Nanobody variants against ComE operon protein 1

The target is bacterial ComE operon protein 1: MKRLKSIITFSFVLMLISSAGFTTETSSKVNINKATIQELTQLPGIGESTAKNIVAYREKVGGFKTIDELKNVKGIGEKKFERIKDLITTEDKPKEKQNP

Starting nanobody, numbered sequentially: QVQLQESGGGLVQAGGSLRLSCAASERTSSLYGMGWFRQGPGKEREFAAAIGFFIGLRYYADSVKGRFTISRDNDKNTVYLQMNSLKPDDTAVYYCAAPSPKRRQFSPAPEEYEYWGQGTQVTVSS

Predicted complex (target, then binder):
């Protein structure tokens, strides 16, 4: 039995907003199958070493099929994935036109 | 070599708004991003907001989220900081900054920024 679903939901949202010491906002998602090392390092908590691991993994497996596969990459655990999951995609990103 | 020039600072009543601008010299195509830092009276310089130039991701310190908005002019070397719902605690010198050319991670740490403007004073009266 879940202890308190609404508390867990609130904590999850607060963790996304406050866990990095800052909040993030984007107008388009990053395609992790095409992104460069430089682009990947602009994701929260992703440094050069982890960005290289992402590229190495996608080359090894022939591309990410789902964003959840990022959790298989060395240096990306559940906490990092939760911070970036809404910023990334495995498909070509749409052209930004509406919002940041 | 990049030169940064802030503008838009001044005196404003609590609850008011200001828009800061930071113009970079025309040779900024290699920049990793730009950000705003601030230093209040008797305080250390602290991160306020930043925008990454490769993915357009915007970062905000928790103290300014929902009140400040950073944006970049598309074909220009100008970044803006829209500051709404200003409070006396927002009183500070605001600095525009750009990261080191040898970027390793987009970071709020001021030591990761190589280029700095002269600063513009923002004073919020109660």
């Amino acid at each position: 039995m879940k202890r308190l679903k609404s508390i867990i939901t609130f904590s999850f949202v607060l963790m996304l907003i406050s866990s990095a010491g800052f909040t993030t906002e984007t107008s388009s998602k990053v395609n992790i199958n095409k992104a460069t090392i430089q682009e990947l390092t602009q994701l929260p908590g992703i440094g050069e070493s982890t960005a290289k691991n992402i590229v190495a993994y996608r080359e090894k497996v022939g591309g990410f099929k789902t964003i959840d596969e990022l959790k298989n990459v060395k240096g990306i655990g559940e906490k990092k994935f939760e911070r970036i999951k809404d910023l990334i995609t495995t498909e070509d990103k749409p052209k930004e036109k509406q919002n940041p | 070599q990049v030169q940064l020039q802030e503008s838009g600072g001044g005196l404003v009543q609590a609850g008011g708004s200001l828009r800061l601008s930071c113009a970079a010299s025309e040779r900024t195509s290699s920049l990793y991003g730009m950000g705003w830092f601030r230093q209040g009276p008797g305080k250390e310089r602290e991160f306020a907001a930043a925008i990454g130039f490769f993915i357009g991701l915007r970062y905000y310190a928790d103290s300014v989220k929902g009140r400040f908005t950073i944006s970049r002019d598309n074909d220009k070397n100008t970044v803006y900081l829209q500051m709404n719902s200003l409070k006396p605690d927002d009183t500070a010198v605001y600095y525009c900054a750009a990261p080191s050319p040898k970027r390793r991670q987009f970071s709020p740490a001021p030591e990761e920024y190589e280029y700095w403007g002269q600063g513009t004073q923002v004073t919020v009266s109660s």

All structures and binding outcomes here are computed, and none is measured.

1. Problem: What happens with tryptophan in place of the nanobody's Tyr32 (CDR1) and tyrosine in place of Phe53 and Arg58 (CDR2)? Solution: The modelled interface deteriorates, so the starting design remains the parent. Tryptophan lacks the hydroxyl with which Tyr32 probably hydrogen-bonds to target Thr41. With no reliable pose, however, the cause is uncertain.

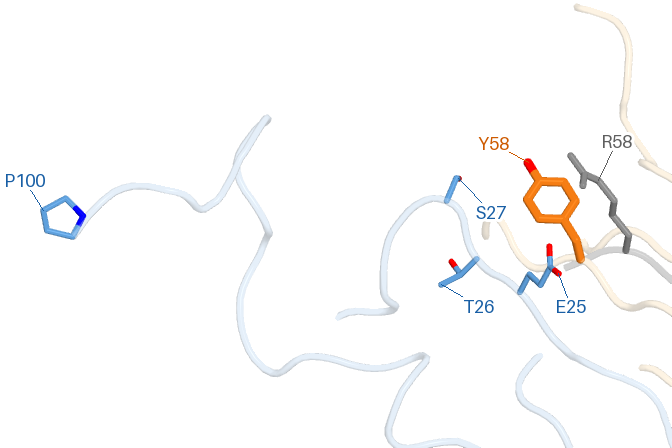
Tyrosine (new, orange) in place of Arg58 (old, gray), near target Glu25, Thr26 and Ser27 (blue). These views use one predicted model apiece and draw its polar contacts as dashes; the discussion ignores those that don't recur across predictions.

2. Problem: What about isoleucine in place of Leu57 (CDR2) and threonine in place of Arg103 (CDR3)? Solution: The modelled interface improves, making this the parent. Leu57 lies against target Thr24, Glu25, Thr26, Pro44 and Leu87, isoleucine against Thr24 and Gln42. Position 103 makes no lasting contact either way, so the contacts leave the gain unexplained.

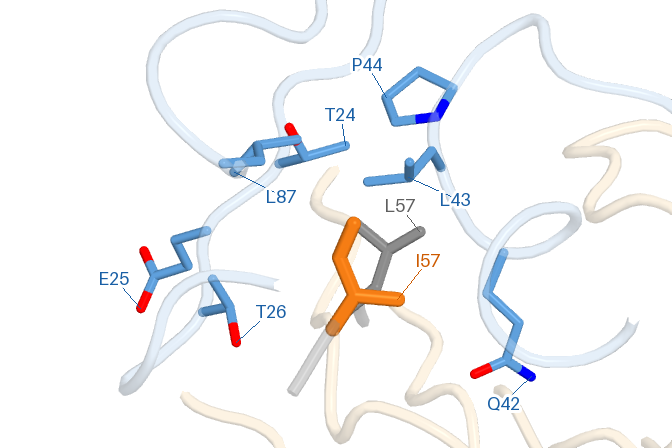
Isoleucine in place of Leu57, near target Thr24, Gln42 and Leu87.

3. Problem: How does serine in place of Tyr32 fare with threonine in place of Ile55 (CDR2)? Solution: The modelled interface improves greatly, and both swaps carry forward. Threonine keeps isoleucine's packing against target Val30, Glu39 and Gln42 and adds a hydrogen bond to Gln42. The nanobody's Phe106 gains a backbone bond to target Thr41. These gains may outweigh the loss of Tyr32's bonds to Thr41.

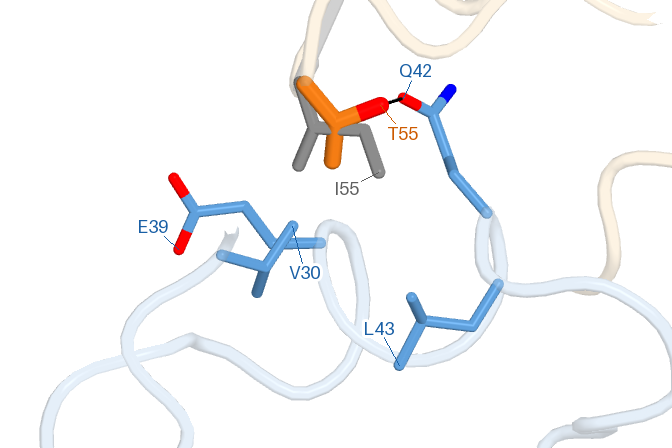
Threonine in place of Ile55, near target Val30, Glu39 and Gln42.

4. Problem: What follows from threonine in place of Gly56 (CDR2) and tyrosine in place of Phe106 (CDR3)? Solution: The modelled interface deteriorates sharply, and the parent stands. Threonine hydrogen-bonds to target Thr26, Ser27 and Ser28, where glycine makes little contact. But position 106 loses its bond to target Thr41, and the nanobody's Tyr59 its bond to Gln42, suggesting a disturbed fit.

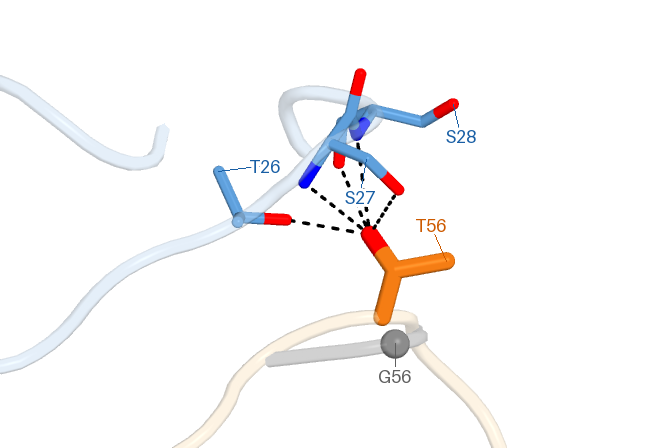
Threonine in place of Gly56, near target Thr26, Ser27 and Ser28.

5. Problem: What about tyrosine in place of Arg58 and glycine in place of Pro108 (CDR3)? Solution: The modelled interface deteriorates greatly, with no dependable pose; neither swap is kept. Tyrosine cannot reproduce the parent's salt bridge from Arg58 to target Glu25, and glycine lacks the ring that proline rests on target Phe22. Either loss could matter.

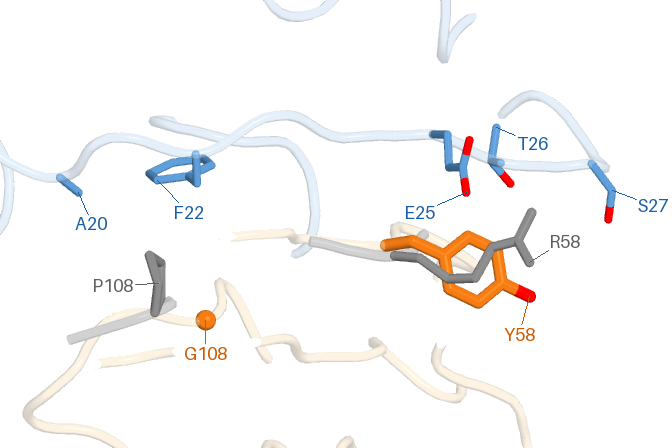
Tyrosine in place of Arg58 and glycine in place of Pro108, overlaid on the parent's pose near target Glu25 and Phe22.

6. Problem: What comes of phenylalanine in place of Tyr59 (CDR2), methionine in place of Phe106 and isoleucine in place of Glu111 (CDR3)? Solution: The modelled interface deteriorates, leaving the parent unchanged. Phenylalanine still meets target Phe22, Thr24 and Pro44 but, lacking a hydroxyl, loses the bond to Gln42's backbone. Methionine only grazes target Thr41 and Gln42, giving up Phe106's hold. Position 111 stays out of steady contact.

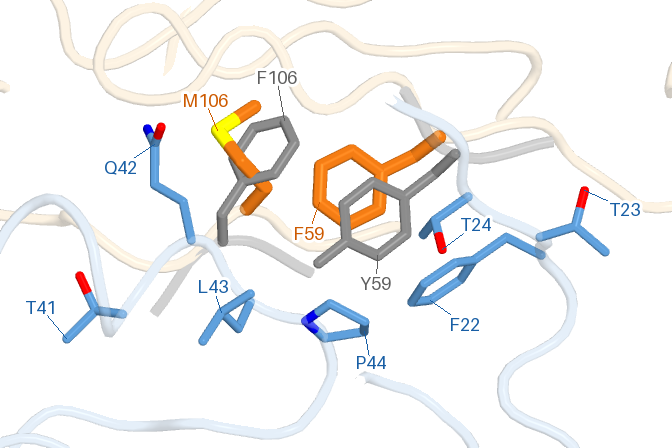
Phenylalanine in place of Tyr59 and methionine in place of Phe106, near target Phe22, Thr41 and Gln42.

7. Problem: How does tyrosine in place of Ser32 fare with alanine in place of Gly52 and leucine in place of Phe53 (both CDR2)? Solution: The modelled interface improves, and this variant becomes the parent. Tyrosine regains its hydrogen bonds to target Thr41 and its packing against Gln42. Alanine's methyl also meets Gln42, which glycine only brushes, while position 53 remains peripheral. A closer fit around Gln42 plausibly helps, though credit cannot be divided.

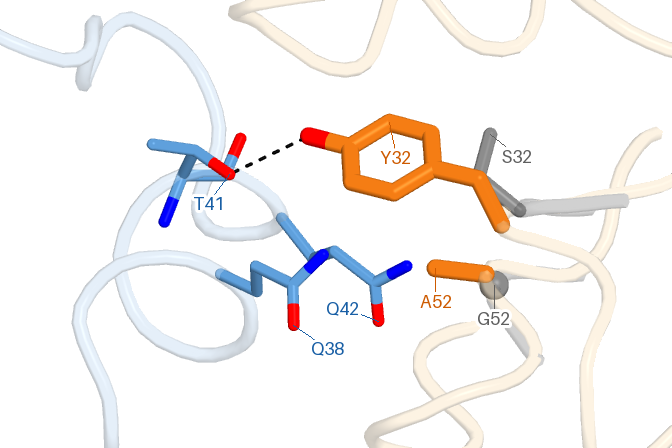
Tyrosine in place of Ser32 and alanine in place of Gly52, near target Thr41 and Gln42.

8. Problem: What happens with glutamine in place of Tyr32 and serine in place of Tyr59? Solution: The modelled interface deteriorates severely, so both tyrosines stay. Glutamine retains only the backbone bond to target Gln42. Serine seems too short to replace Tyr59's packing against target Phe22, Thor24 and Pro44 or its bond to Gln42.

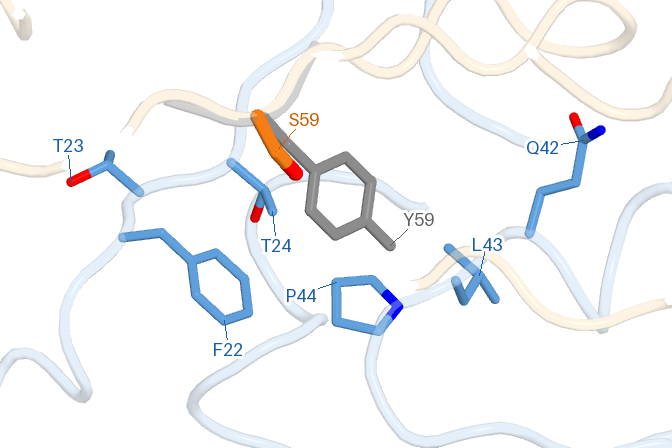
Serine in place of Tyr59, near target Phe22, Thr24, Gln42 and Pro44.

9. Problem: What about threonine in place of Gly56 and alanine in place of Ile57? Solution: The modelled interface deteriorates greatly, and the parent is retained. No trustworthy pose emerges. Alanine probably cannot fill the space Ile57 occupies against target Thr24, Leu43 and Leu87, and the loop may need glycine's flexibility at 56.

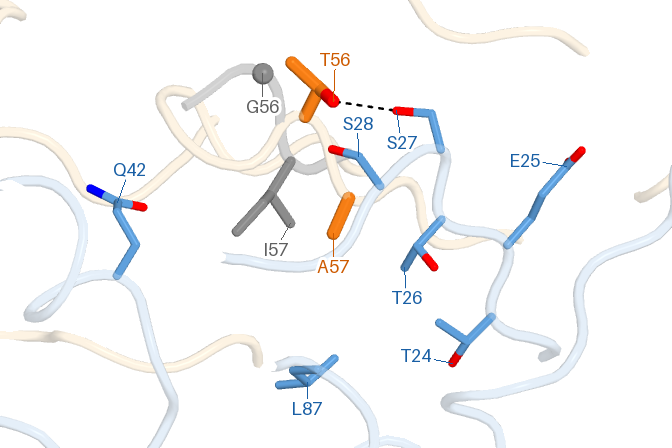
Threonine in place of Gly56 and alanine in place of Ile57, near target Thr24, Thr26 and Leu87.

10. Problem: What results from serine in place of Tyr32 and glutamine in place of Tyr59? Solution: A large deterioration in the modelled interface rules this variant out. Serine gives up the bonds to target Thr41. Glutamine touches target Phe22 and hydrogen-bonds to Thr24, but loses Pro44 and Gln42. Since Ser32 also features in variant 3's gain, suspicion leans toward position 59.

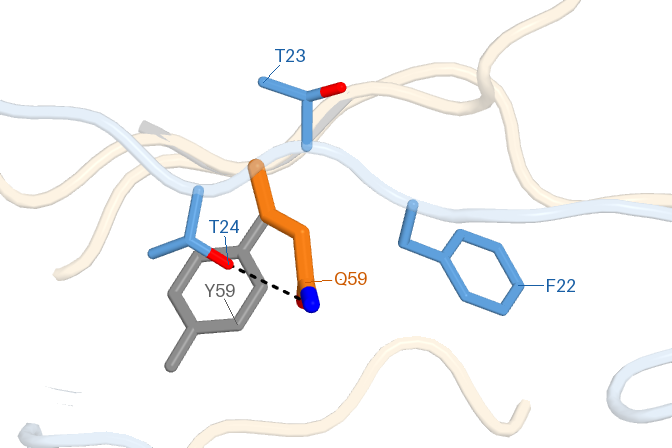
Glutamine in place of Tyr59, with the parent overlaid on the new pose, near target Phe22, Thr23 and Thr24.

11. Problem: How do asparagine in place of Ala52 and glutamine in place of Leu53 fare? Solution: The modelled interface deteriorates steeply, and both swaps are dropped. The pose is unresolved, but Ala52 sits against target Gln42, where a larger, polar group may not fit. Leu53 has little contact to lose.

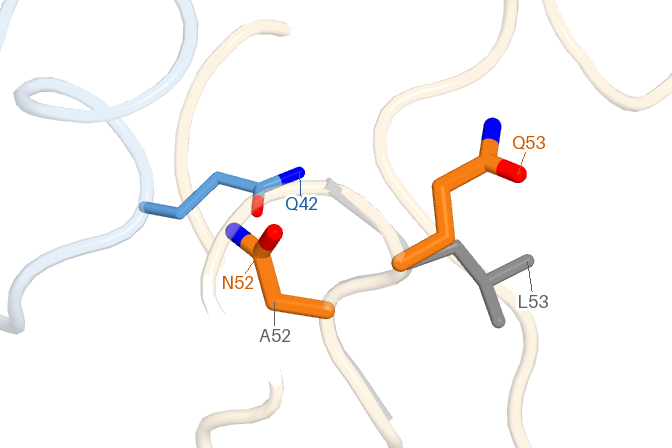
Asparagine in place of Ala52 and glutamine in place of Leu53, overlaid on the parent's pose near target Gln42.

12. Problem: What about leucine in place of Gly56 and lysine in place of Phe106? Solution: The modelled interface deteriorates greatly and yields no reliable pose; the parent stays. Leucine may strain the loop, while charged, flexible lysine may poorly replace the ring lying against target Gln42.

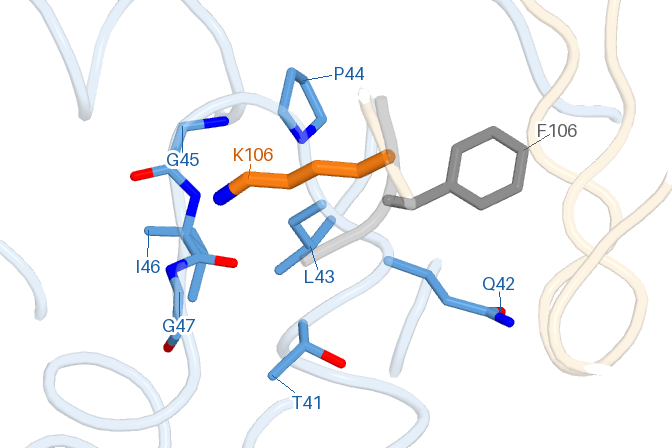
Lysine in place of Phe106, near target Thr41 and Gln42.

13. Problem: What follows from tyrosine in place of both Phe54 (CDR2) and Thr55? Solution: The modelled interface deteriorates heavily, so neither is adopted. Tyr54 keeps phenylalanine's contacts and adds a hydrogen bond to target Gln38. Tyr55 reaches target Thr26 and Lys29 but abandons threonine's bonds to Gln42, perhaps because the ring is too bulky.

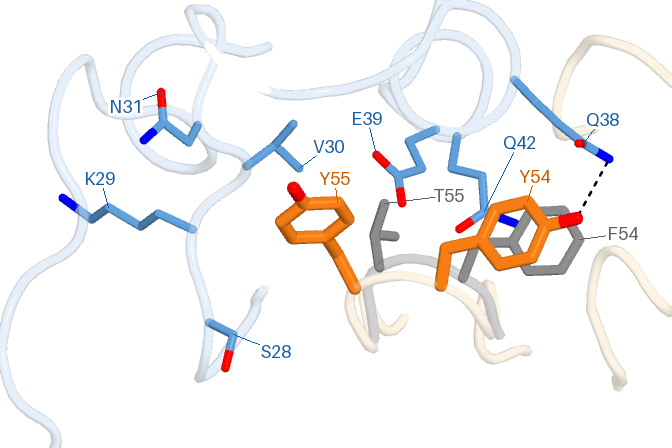
Tyrosine in place of Phe54 and Thr55, near target Lys29, Gln38 and Gln42.

14. Problem: What happens with isoleucine in place of Tyr32 and tyrosine in place of Phe54? Solution: The modelled interface deteriorates sharply, and the parent holds. Isoleucine loses Tyr32's bonds to target Thr41 and its packing against Gln42. Tyr54 again bonds to target Gln38, which does not rescue the variant.

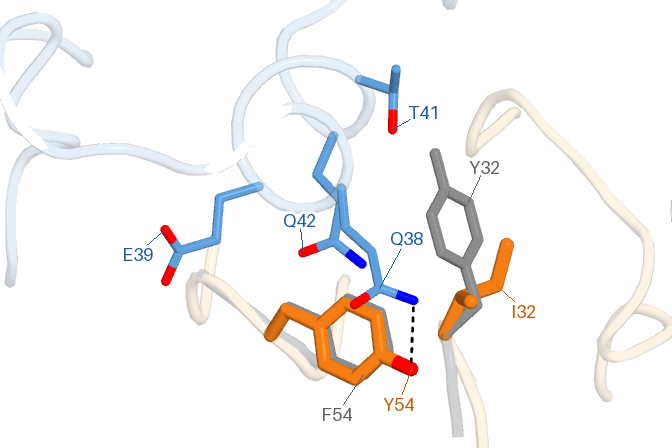
Isoleucine in place of Tyr32 and tyrosine in place of Phe54, near target Gln38, Thr41 and Gln42.

15. Problem: What about serine in place of both Arg104 (CDR3) and Pro108? Solution: The modelled interface deteriorates greatly, and the swaps are discarded. Position 104 trades its packing and backbone bond with target Glu48 for a bond to Thr41, while Ser108 hardly reaches target Phe22. The nanobody's Tyr32 also loses its bonds to Thr41, suggesting that the loops shift.

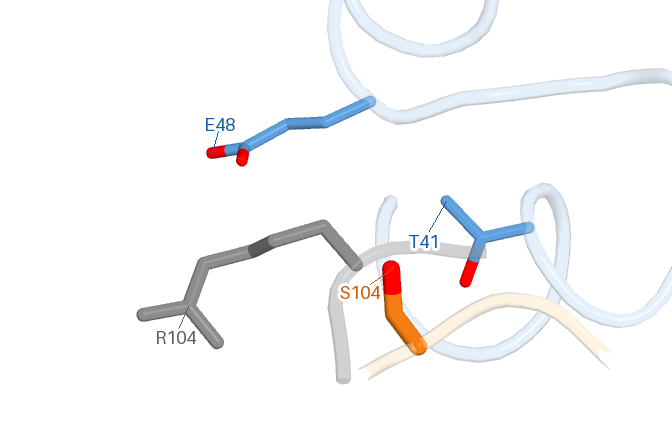
Serine in place of Arg104, near target Thr41 and Glu48.

16. Problem: What comes of tyrosine in place of Ala52, histidine in place of Thr55 and serine in place of Ile57? Solution: The modelled interface deteriorates severely, without a credible pose, so the parent remains. The rings may crowd target Gln42, and serine lacks isoleucine's hydrophobic bulk for target Leu43 and Leu87.

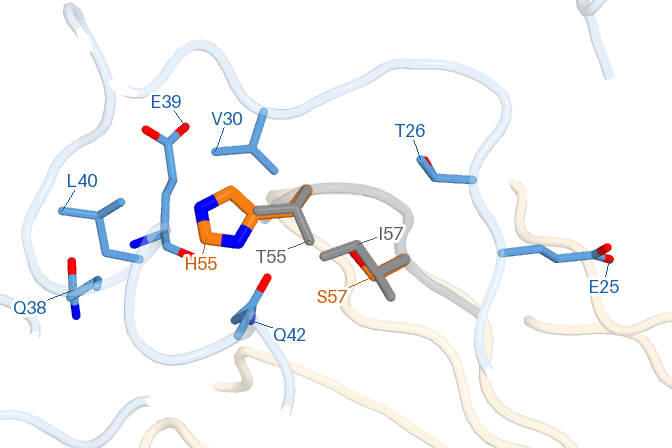
Histidine in place of Thr55 and serine in place of Ile57, overlaid on the parent's pose near target Val30, Glu39 and Gln42.

Variant 7 is the best overall, with a confidently modelled interface greatly improved over the start. It carries the swaps to Ala52, Leu53, Thr55, Ile57 and Thr103, with Tyr32 restored.

Final sequence: QVQLQESGGGLVQAGGSLRLSCAASERTSSLYGMGWFRQGPGKEREFAAAIALFTGIRYYADSVKGRFTISRDNDKNTVYLQMNSLKPDDTAVYYCAAPSPKTRQFSPAPEEYEYWGQGTQVTVSS

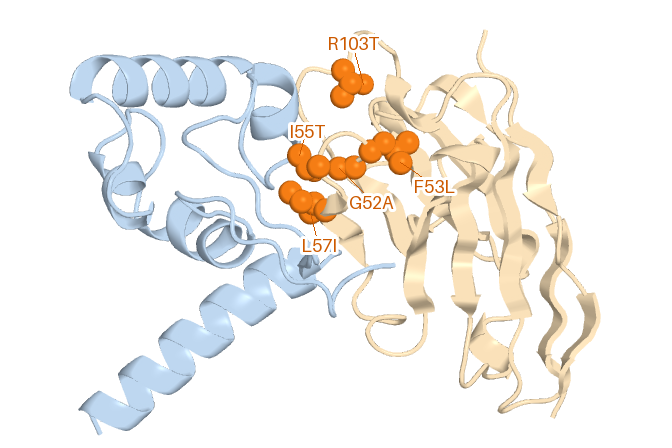
The final complex, with the target pale blue, the nanobody pale orange and side chains differing from the start as orange spheres.

The predictions favor a binder that surrounds target Gln42: tyrosine at 32, also bonding to Thr41, a small residue at 52, phenylalanine at 54 and 106, and compact, polar threonine at 55. They favor hydrophobic isoleucine at 57 against target Leu43 and Leu87, and tyrosine at 59, its ring against Phe22 and Pro44 and its hydroxyl within reach of Gln42. The nanobody's Arg58, Arg104 and Pro108 are worth keeping for target Glu25, Glu48 and Phe22 respectively, as is the backbone pairing of binder positions 58 and 60 with the target strand at Thr23 to Glu25.

The predictions discourage replacing Gly56, adding bulk at 52 or 55, shrinking 57 or 59, and accepting new peripheral hydrogen bonds at the expense of those to target Thr41 and Gln42. Because every variant combines swaps, each single-position preference remains an inference.